User: The target is the ribosomal subunit interface protein from a Planctomycetota bacterium.

Target sequence: MKISITCRHSDFPQSLQSHTAAHVQSLERFGEHFESGEIVFDTEHGETTCELILHRHSGKPFVAKDSCDDARAAIDHVVDKARVQIIKYKEKHSAKSRRHEETLYRASIDPNAPSDTNNDQA

Starting binder: DEEEEEDEEFEEFLKYLESRFDRFLREFDEEEEDEDEDIRYLILLLFIYDLYFMFEQFLEENGQEPTEELTERFRQLIRKLFERFRRRRR

This is the structural model for those sequences.
């Protein structure tokens, strides 16, 4: 995925930029290919807020936001939250897709089931 | 002594990973209480696997090899965290 990192009100050390890119990129290990990842750090009053937006090829983006005194901890926490969202989405949609296929299969083996033959004409 | 400083840095890294786990676990218990048990287990398992990724990144950032000693110390932490997870299910 393409990674874009923006820092408001402070400069990023190179080690934080490399870590951020690597950790966000690791989210593709969970079976979703993202188009891009946008990360915004904003440091105010000794607290760093991190927001991550993962743009999918289709559907709504995953969005996660967290704050910490330490910027590295902030991105790590945000990645944790994004990982949970990805896992839950994949598990929910896998089950839903499997259920839809099962419904179509059952209709095909029951000769008295309602037919969708009109849909074949569209 | 450089060896003592590198060992202290690795110990601090392991402590950081444990504190990440503790925070994640507290928030996970509050936010995912009503989630399916199989999904909850998968989420926690994959959090632990992310710690392996972080271990690899730590070694790379510090120009260190994954010696048997460092790997075993990391695995001891992983076993500790995984046992804490298992005990919560009993």
């Amino acid at each position: 995925m393409k990674i874009s990192i923006t820092c408001r009100h402070s400069d990023f050390p190179q080690s934080l930029q490399s870590h951020t890119a690597a950790h966000v990129q690791s989210l593709e290990r969970f079976g979703e290919h993202f188009e891009s990842g946008e990360i915004v750090f904003d440091t105010e009053h000794g607290e760093t807020t991190c927001e991550l937006i993962l743009h999918r090829h289709s559907g709504k983006p995953f969005v996660a936001k967290d704050s910490c005194d330490d910027a590295r901890a902030a991105i790590d926490h945000v990645v944790d939250k994004a990982r949970v969202q990805i896992i839950k989405y994949k598990e929910k949609h896998s089950a839903k897709s499997r259920r839809h296929e099962e419904t179509l299969y059952r209709a095909s083996i029951d000769p008295n089931a309602p037919s969708d033959t009109n849909n074949d004409q569209a | 002594d450089e060896e003592e400083e590198e060992d202290e840095e690795f110990e601090e890294f392991l402590k950081y990973l444990e504190s990440r786990f503790d925070r994640f676990l507290r928030e996970f218990d509050e936010e995912e209480e009503d989630e399916d048990e199989d999904i909850r287990y998968l989420i926690l398992l994959l959090f632990i696997y992310d710690l392996y990724f972080m271990f690899e990144q730590f070694l790379e950032e510090n120009g260190q090899e994954p010696t048997e000693e460092l790997t075993e110390r990391f695995r001891q932490l992983i076993r500790k965290l995984f046992e804490r997870f298992r005990r919560r299910r009993r």

Every structure and effect discussed here is computed, not measured.

True or false: relative to the starting binder, our parent, R20Y+L42K+I43T+M54H is predicted to favor binding.

Model: False; predicted binding is far worse. The binder gives up Arg20's salt bridge to target Asp80, Met54's contact with His19, and hydrophobic side chains at 42 and 43 that lie against target Ile87. The candidate cannot be placed reliably, so no single loss can be blamed.

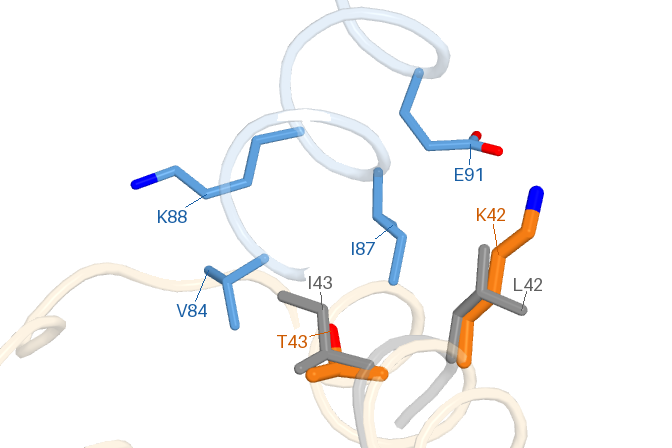
L42K+I43T overlaid on the parent's pose near Val84, Ile87, Lys88 and Glu91, with old side chains gray, new ones orange and target residues blue. The close-ups each come from a single predicted structure, whose polar contacts are dashed; the text follows the consensus of the predictions, so the two can differ.

User: Is R23F+E27L predicted to be better, worse or the same?

Model: Worse, so the parent stays. In the first helix, binder Arg23 loses its salt bridge to target Asp66 and hydrogen bond to His77. Both new side chains rest on target Asp80 and Lys81, but the binder shifts and its Phe24 leaves Asp80 and Val84.

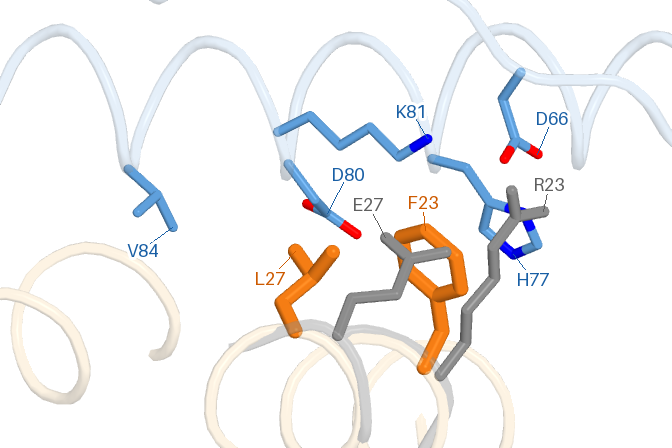
R23F+E27L near target Asp66, His77, Asp80 and Lys81.

User: What verdict would you give Y16W+I39H+I43Y+D50Q?

Model: Strongly unfavorable in the prediction, with no trustworthy pose. Binder Tyr16 loses the hydroxyl available to target Asp76, and Asp50 the charge that pairs with Arg83. Rings replacing the binder's two isoleucines may also fit poorly along target Val84 to Glu91.

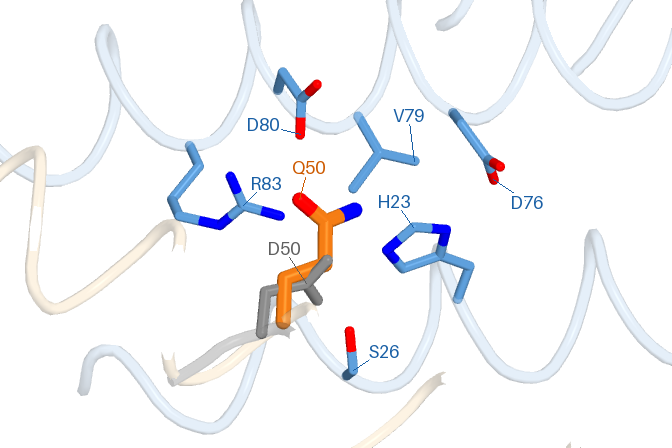
D50Q overlaid near target His23, Asp80 and Arg83.

User: Categorize Y49E+F53M: expected to enhance affinity, reduce it or leave it alone?

Model: Expected to reduce it sharply. In the parent's second helix, Phe53 covers target Ala22, His23 and Ser26, while Tyr49 has no stable contact. Both rings go, but the placement is too uncertain to show which matters.

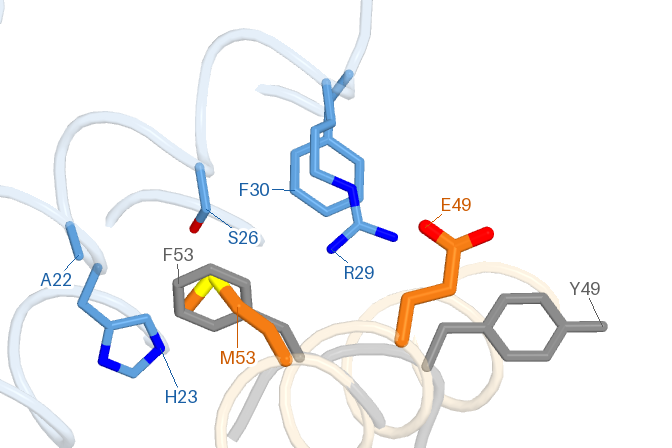
Y49E+F53M overlaid near target Ala22, His23, Ser26 and Phe30.

User: True or false: F47V+E61A should favor binding.

Model: False; modelled binding falls steeply, and no clear pose emerges. Valine may be too short to reach target Asp80 as binder Phe47 does, and alanine cannot keep Glu61's salt bridge to target Arg72.

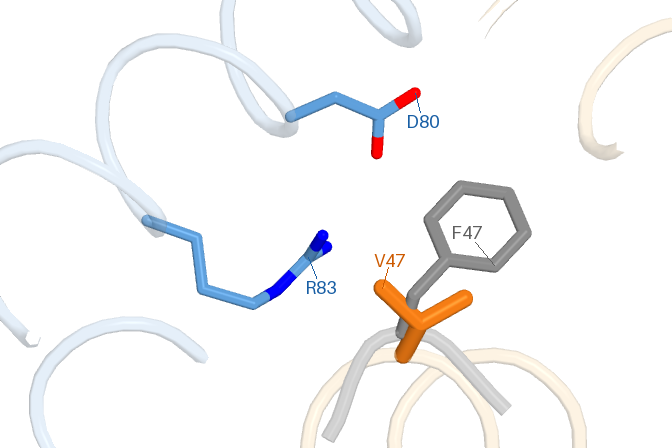
F47V overlaid near target Asp80 and Arg83.

User: Does Y16F+E32Q come out better, worse or the same?

Model: Far worse, by prediction, and without a dependable pose. These small changes remove the binder hydroxyl that bonds to target Asp76 and the loop charge that pairs with target Lys88. Either loss could contribute.

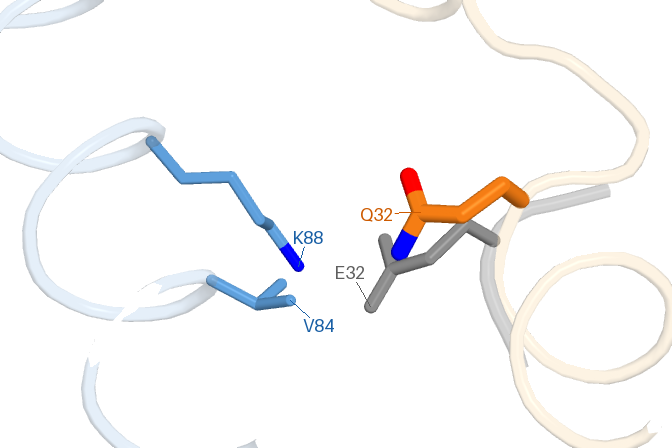
E32Q overlaid near target Val84 and Lys88.

User: What is the verdict on D50L+M54Q?

Model: Very unfavorable; computed binding drops. Binder Asp50 hydrogen-bonds to target His23 and pairs with Arg83, whereas leucine can do neither and only grazes them. Binder Gln54 hardly reaches target His19, where methionine rests. The pose moves, costing further packing on target Ala22 and Ile87.

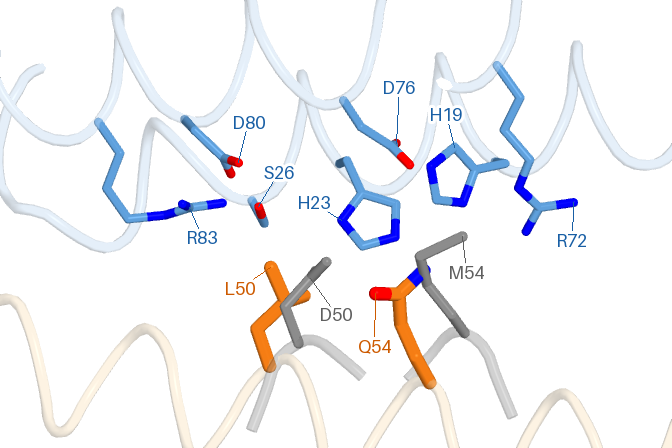
D50L+M54Q near target His19, His23 and Arg83.

User: How would you categorize Y16W+E27D+L42F+M54S?

Model: Strongly affinity-reducing, as modelled. Binder position 16 again loses its bond to target Asp76, position 27 stays acidic near Asp66, position 42 grows beside Ile87, and position 54 shrinks beside His19. With no credible pose, the cause stays open.

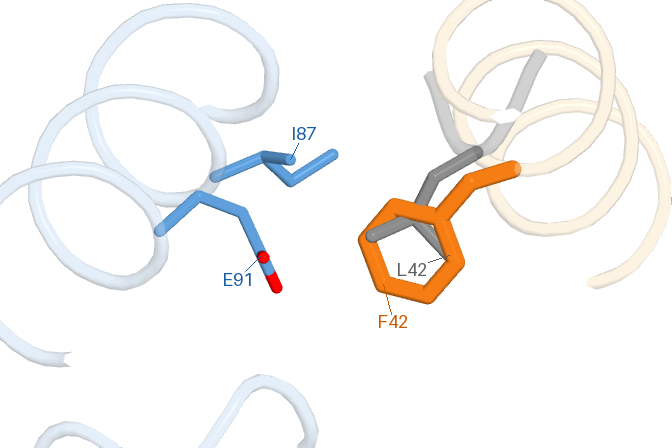
L42F overlaid near target Ile87 and Glu91.

User: True or false: R23F+L46G is predicted to favor binding.

Model: True; it improves and becomes the parent. Binder Phe23 trades arginine's polar bonds for packing on target His77 and Lys81. Position 46 gives up contact with target Phe30 and Ile87, but its backbone now hydrogen-bonds to Arg83, perhaps because glycine allows a closer approach. In the shifted pose, binder Glu31 and Glu35 pair with target Lys88. R23F also appears in a losing candidate, so its partner mutation seems to matter.

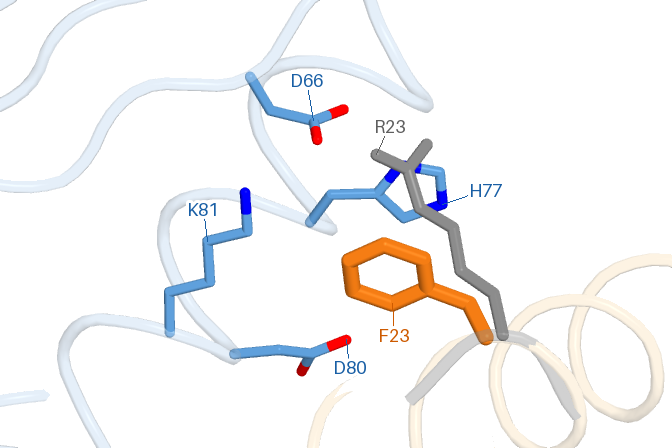
R23F near target Asp66, His77 and Lys81.

User: Is F28S+Y41F+D50T+F82V better, worse or the same as this parent?

Model: Predicted to be far worse. Binder Ser28 loses phenylalanine's packing on target Asp80, Lys81 and Val84. Binder Thr50 bonds to target Arg83 but no longer to His23, and the salt bridge to Arg72 disappears as the pose moves. Binder positions 41 and 82 have little target contact either way.

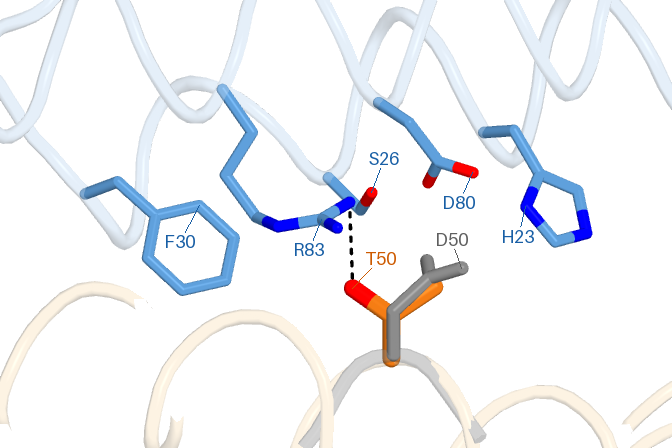
D50T near target His23, Asp80 and Arg83.

User: What verdict does F28L+E31D+F53M+M54S get?

Model: Favorable; predicted binding rises, and all four carry forward. Binder Leu28 keeps only target Val84, Asp31 just brushes Lys88, and Met53 adds Ser26 to its contacts with Ala22 and His23. Binder Ser54 largely withdraws from target His19, possibly making room for binder Gln57, which now hydrogen-bonds to His19 and His23. The credit cannot be divided.

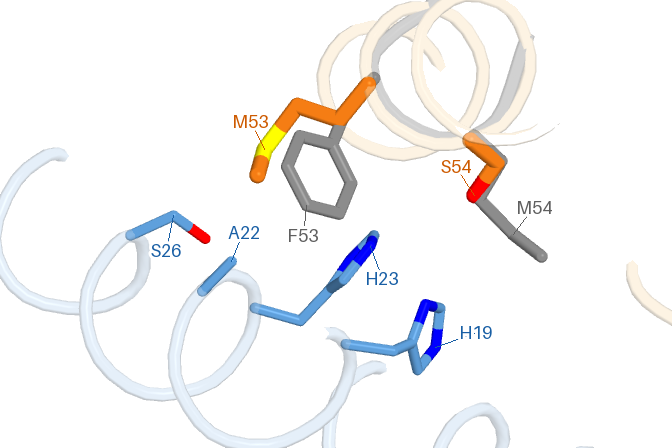
F53M+M54S near target His19, Ala22, His23 and Ser26.

User: Categorize E27Q+E35D+I39V+E61N.

Model: About affinity-neutral in the prediction, so the parent stays. Binder Gln27 and Val39 preserve packing on target Lys81 and Glu91. The shorter Asp35 and Asn61 lose salt bridges to target Lys88 and Arg72, suggesting that this parent can spare them.

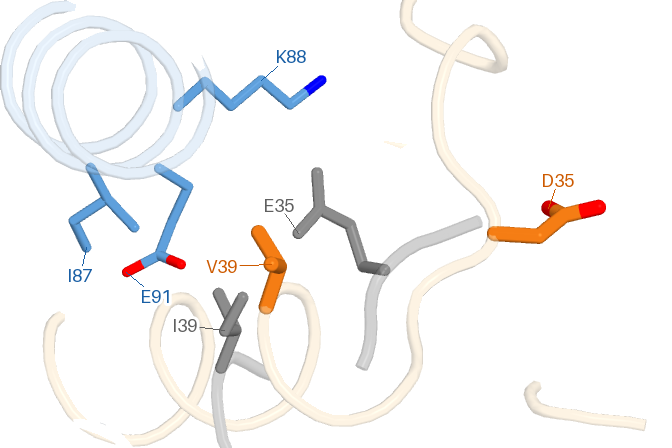
E35D+I39V near target Ile87, Lys88 and Glu91.

User: True or false: I43L+G46P should favor binding.

Model: False; it is predicted to disfavor binding. Binder Leu43 keeps isoleucine's contacts with target Val84, Ile87 and Lys88. Pro46 touches target Phe30, Arg83 and Ile87, but glycine's backbone bond to Arg83 is gone. Proline may also distort the binder's second helix.

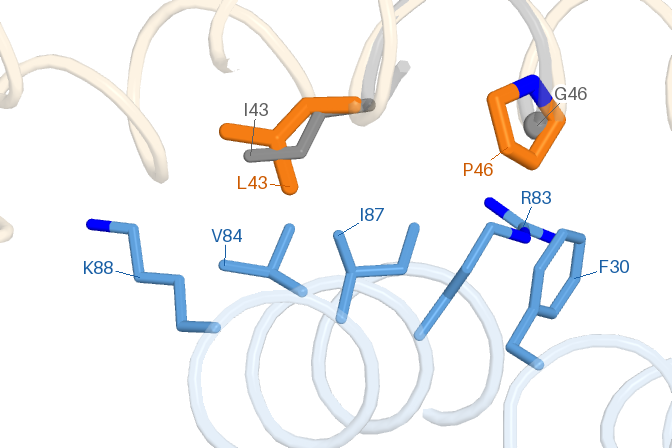
I43L+G46P near target Phe30, Arg83, Val84 and Ile87.

User: Is R20N+F23W better, worse or the same?

Model: About the same, as computed, and not kept. Binder position 20 loses salt bridges to target Asp76 and Asp80. Both new side chains hydrogen-bond to target His77, and the larger Trp23 also reaches Asp80, which may compensate.

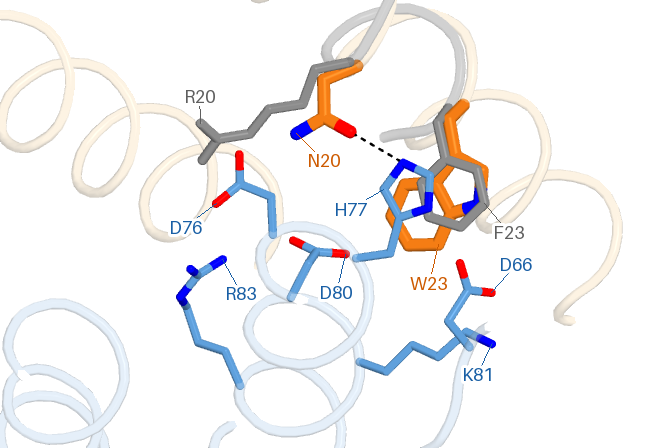
R20N+F23W near target Asp76, His77, Asp80 and Lys81.

User: Your verdict on E35N+D38E?

Model: Neutral; predicted binding is roughly flat, so the parent stands. Binder Asn35 drops the salt bridge to target Lys88, though binder Asp34 moves against that lysine. Neither acid at binder position 38 holds a lasting contact.

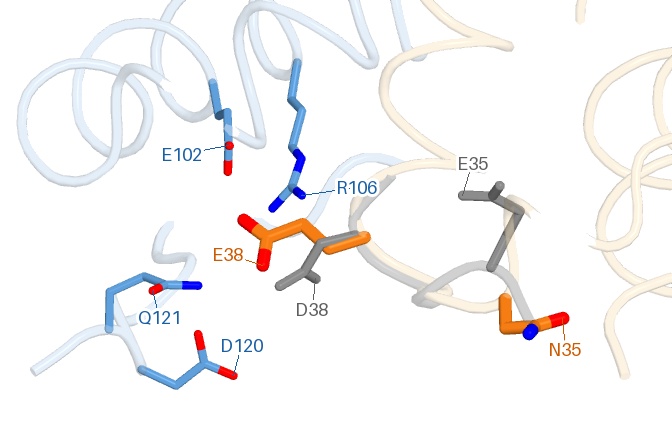
E35N+D38E with target Glu102, Arg106, Asp120 and Gln121.

User: Which category fits E27M+Y49E+M53F+Q57Y?

Model: Roughly affinity-neutral by prediction, and not adopted. Binder Met27 adds contact with target Asp80, Glu49 keeps Phe30 but loses Arg29, and Phe53 covers the same patch as methionine. Binder Tyr57 lies across target His19, Ala22 and His23 and bonds to His19's backbone, while binder Asp50 leaves His23. Gains and losses appear to cancel.

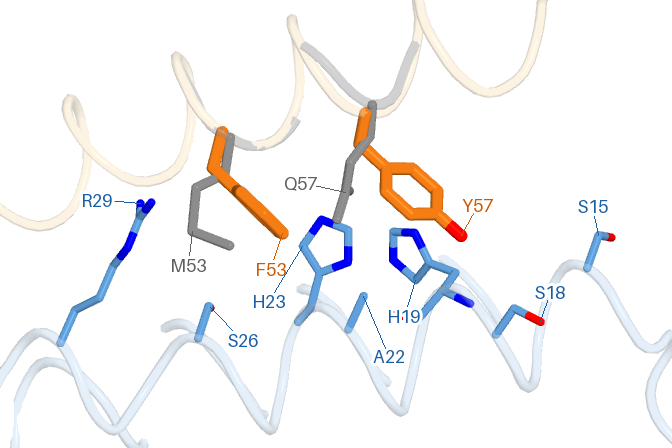
M53F+Q57Y near target His19, Ala22, His23 and Ser26.

User: True or false: D31N+E35R is expected to favor binding.

Model: False; modelled binding is essentially unaffected, and the parent remains. Binder Asn31 skims target Lys88 as aspartate does, while Arg35 loses the salt bridge there. Binder Gly46's bond to target Arg83 also goes, so that bond alone does not decide the outcome.

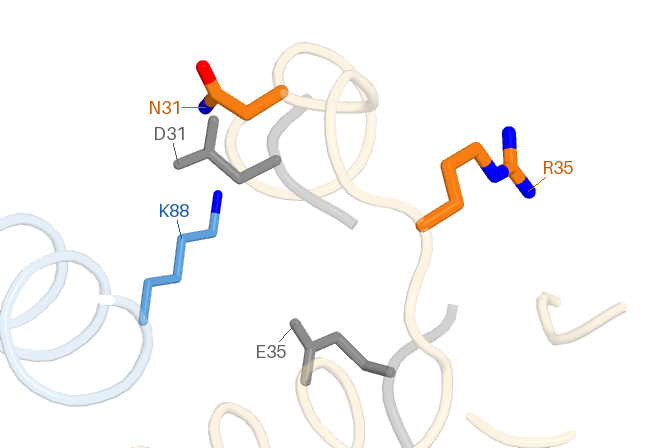
D31N+E35R near target Lys88.

User: Is D38K+Y49H better, worse or the same?

Model: Predicted to be much the same, so neither is kept. Binder His49 sits on target Arg29 and Phe30 as tyrosine does. Binder Lys38 gains a salt bridge to target Glu91 without evident benefit, perhaps because exposed charges are already well solvated.

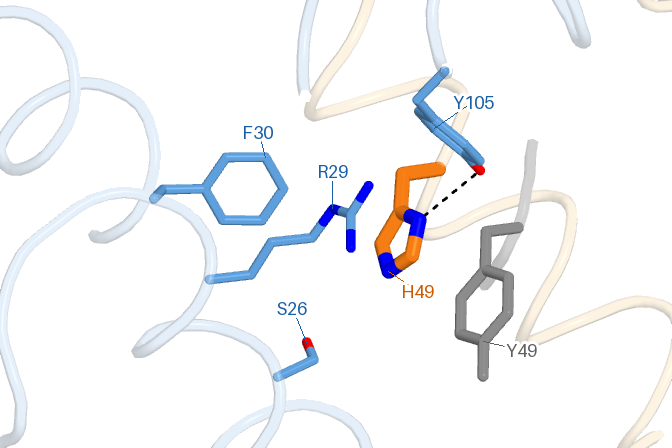
Y49H near target Arg29 and Phe30.

User: What verdict would you give E27L+Q57E?

Model: Favorable; predicted binding goes up, and both carry forward. Binder Leu27 rests on target Lys81, as glutamate does. Binder Glu57 retains the hydrogen bonds to target His19 and His23 and now packs against both, plausibly because a carboxylate suits these histidines. Neither mutation is tested alone, and E27L's appearance in an earlier loser suggests that context matters.

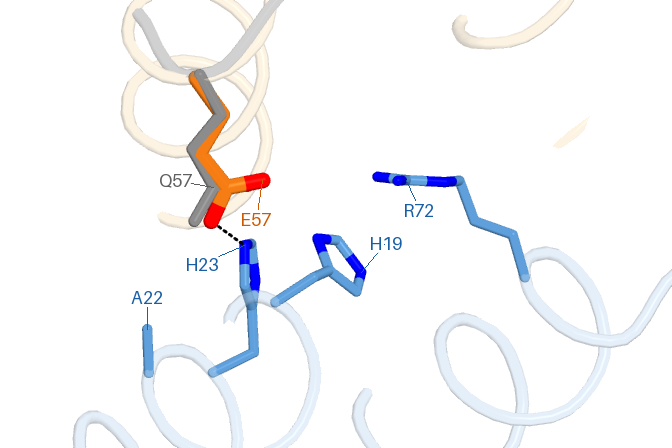
Q57E near target His19, His23 and Arg72.

User: Which design is best overall, and what does this target want?

Model: That last candidate, predicted to bind far better than the start, with a confidently modelled interface. It carries R23F+E27L+F28L+E31D+L46G+F53M+M54S+Q57E.

Final binder: DEEEEEDEEFEEFLKYLESRFDFFLRLLDEDEEDEDEDIRYLILLGFIYDLYMSFEEFLEENGQEPTEELTERFRQLIRKLFERFRRRRR

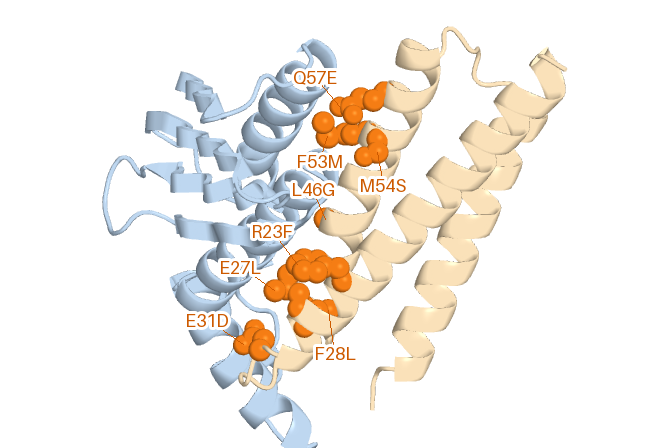
The final complex, with the target pale blue, the binder pale orange and mutated side chains as orange spheres.

The predictions favor two binder helices combining packing with well-placed polar groups. On the first, they favor Tyr16 bonding to target Asp76, Arg20 pairing with Asp76 and Asp80, an aromatic at 23 against His77 and Lys81, and leucines at 27 and 28.

On the second, they favor hydrophobic residues at 39, 42 and 43 along target Val84 to Glu91, Gly46 beside Arg83, and Phe47 against Asp80. Binder Asp50 links target His23 and Arg83, methionine or phenylalanine at 53 covers Ala22 to Ser26, and a small residue at 54 accompanies Glu57's bonds to His19 and His23. Binder loop acids face target Lys88 and Lys92, but in the improved designs positions 35, 38 and 49 tolerate change.

The predictions argue against replacing binder Tyr16 or Asp50, proline at 46, and polar residues at 28 or 43. Each warning rests on combined mutations, so it is an inference about that position.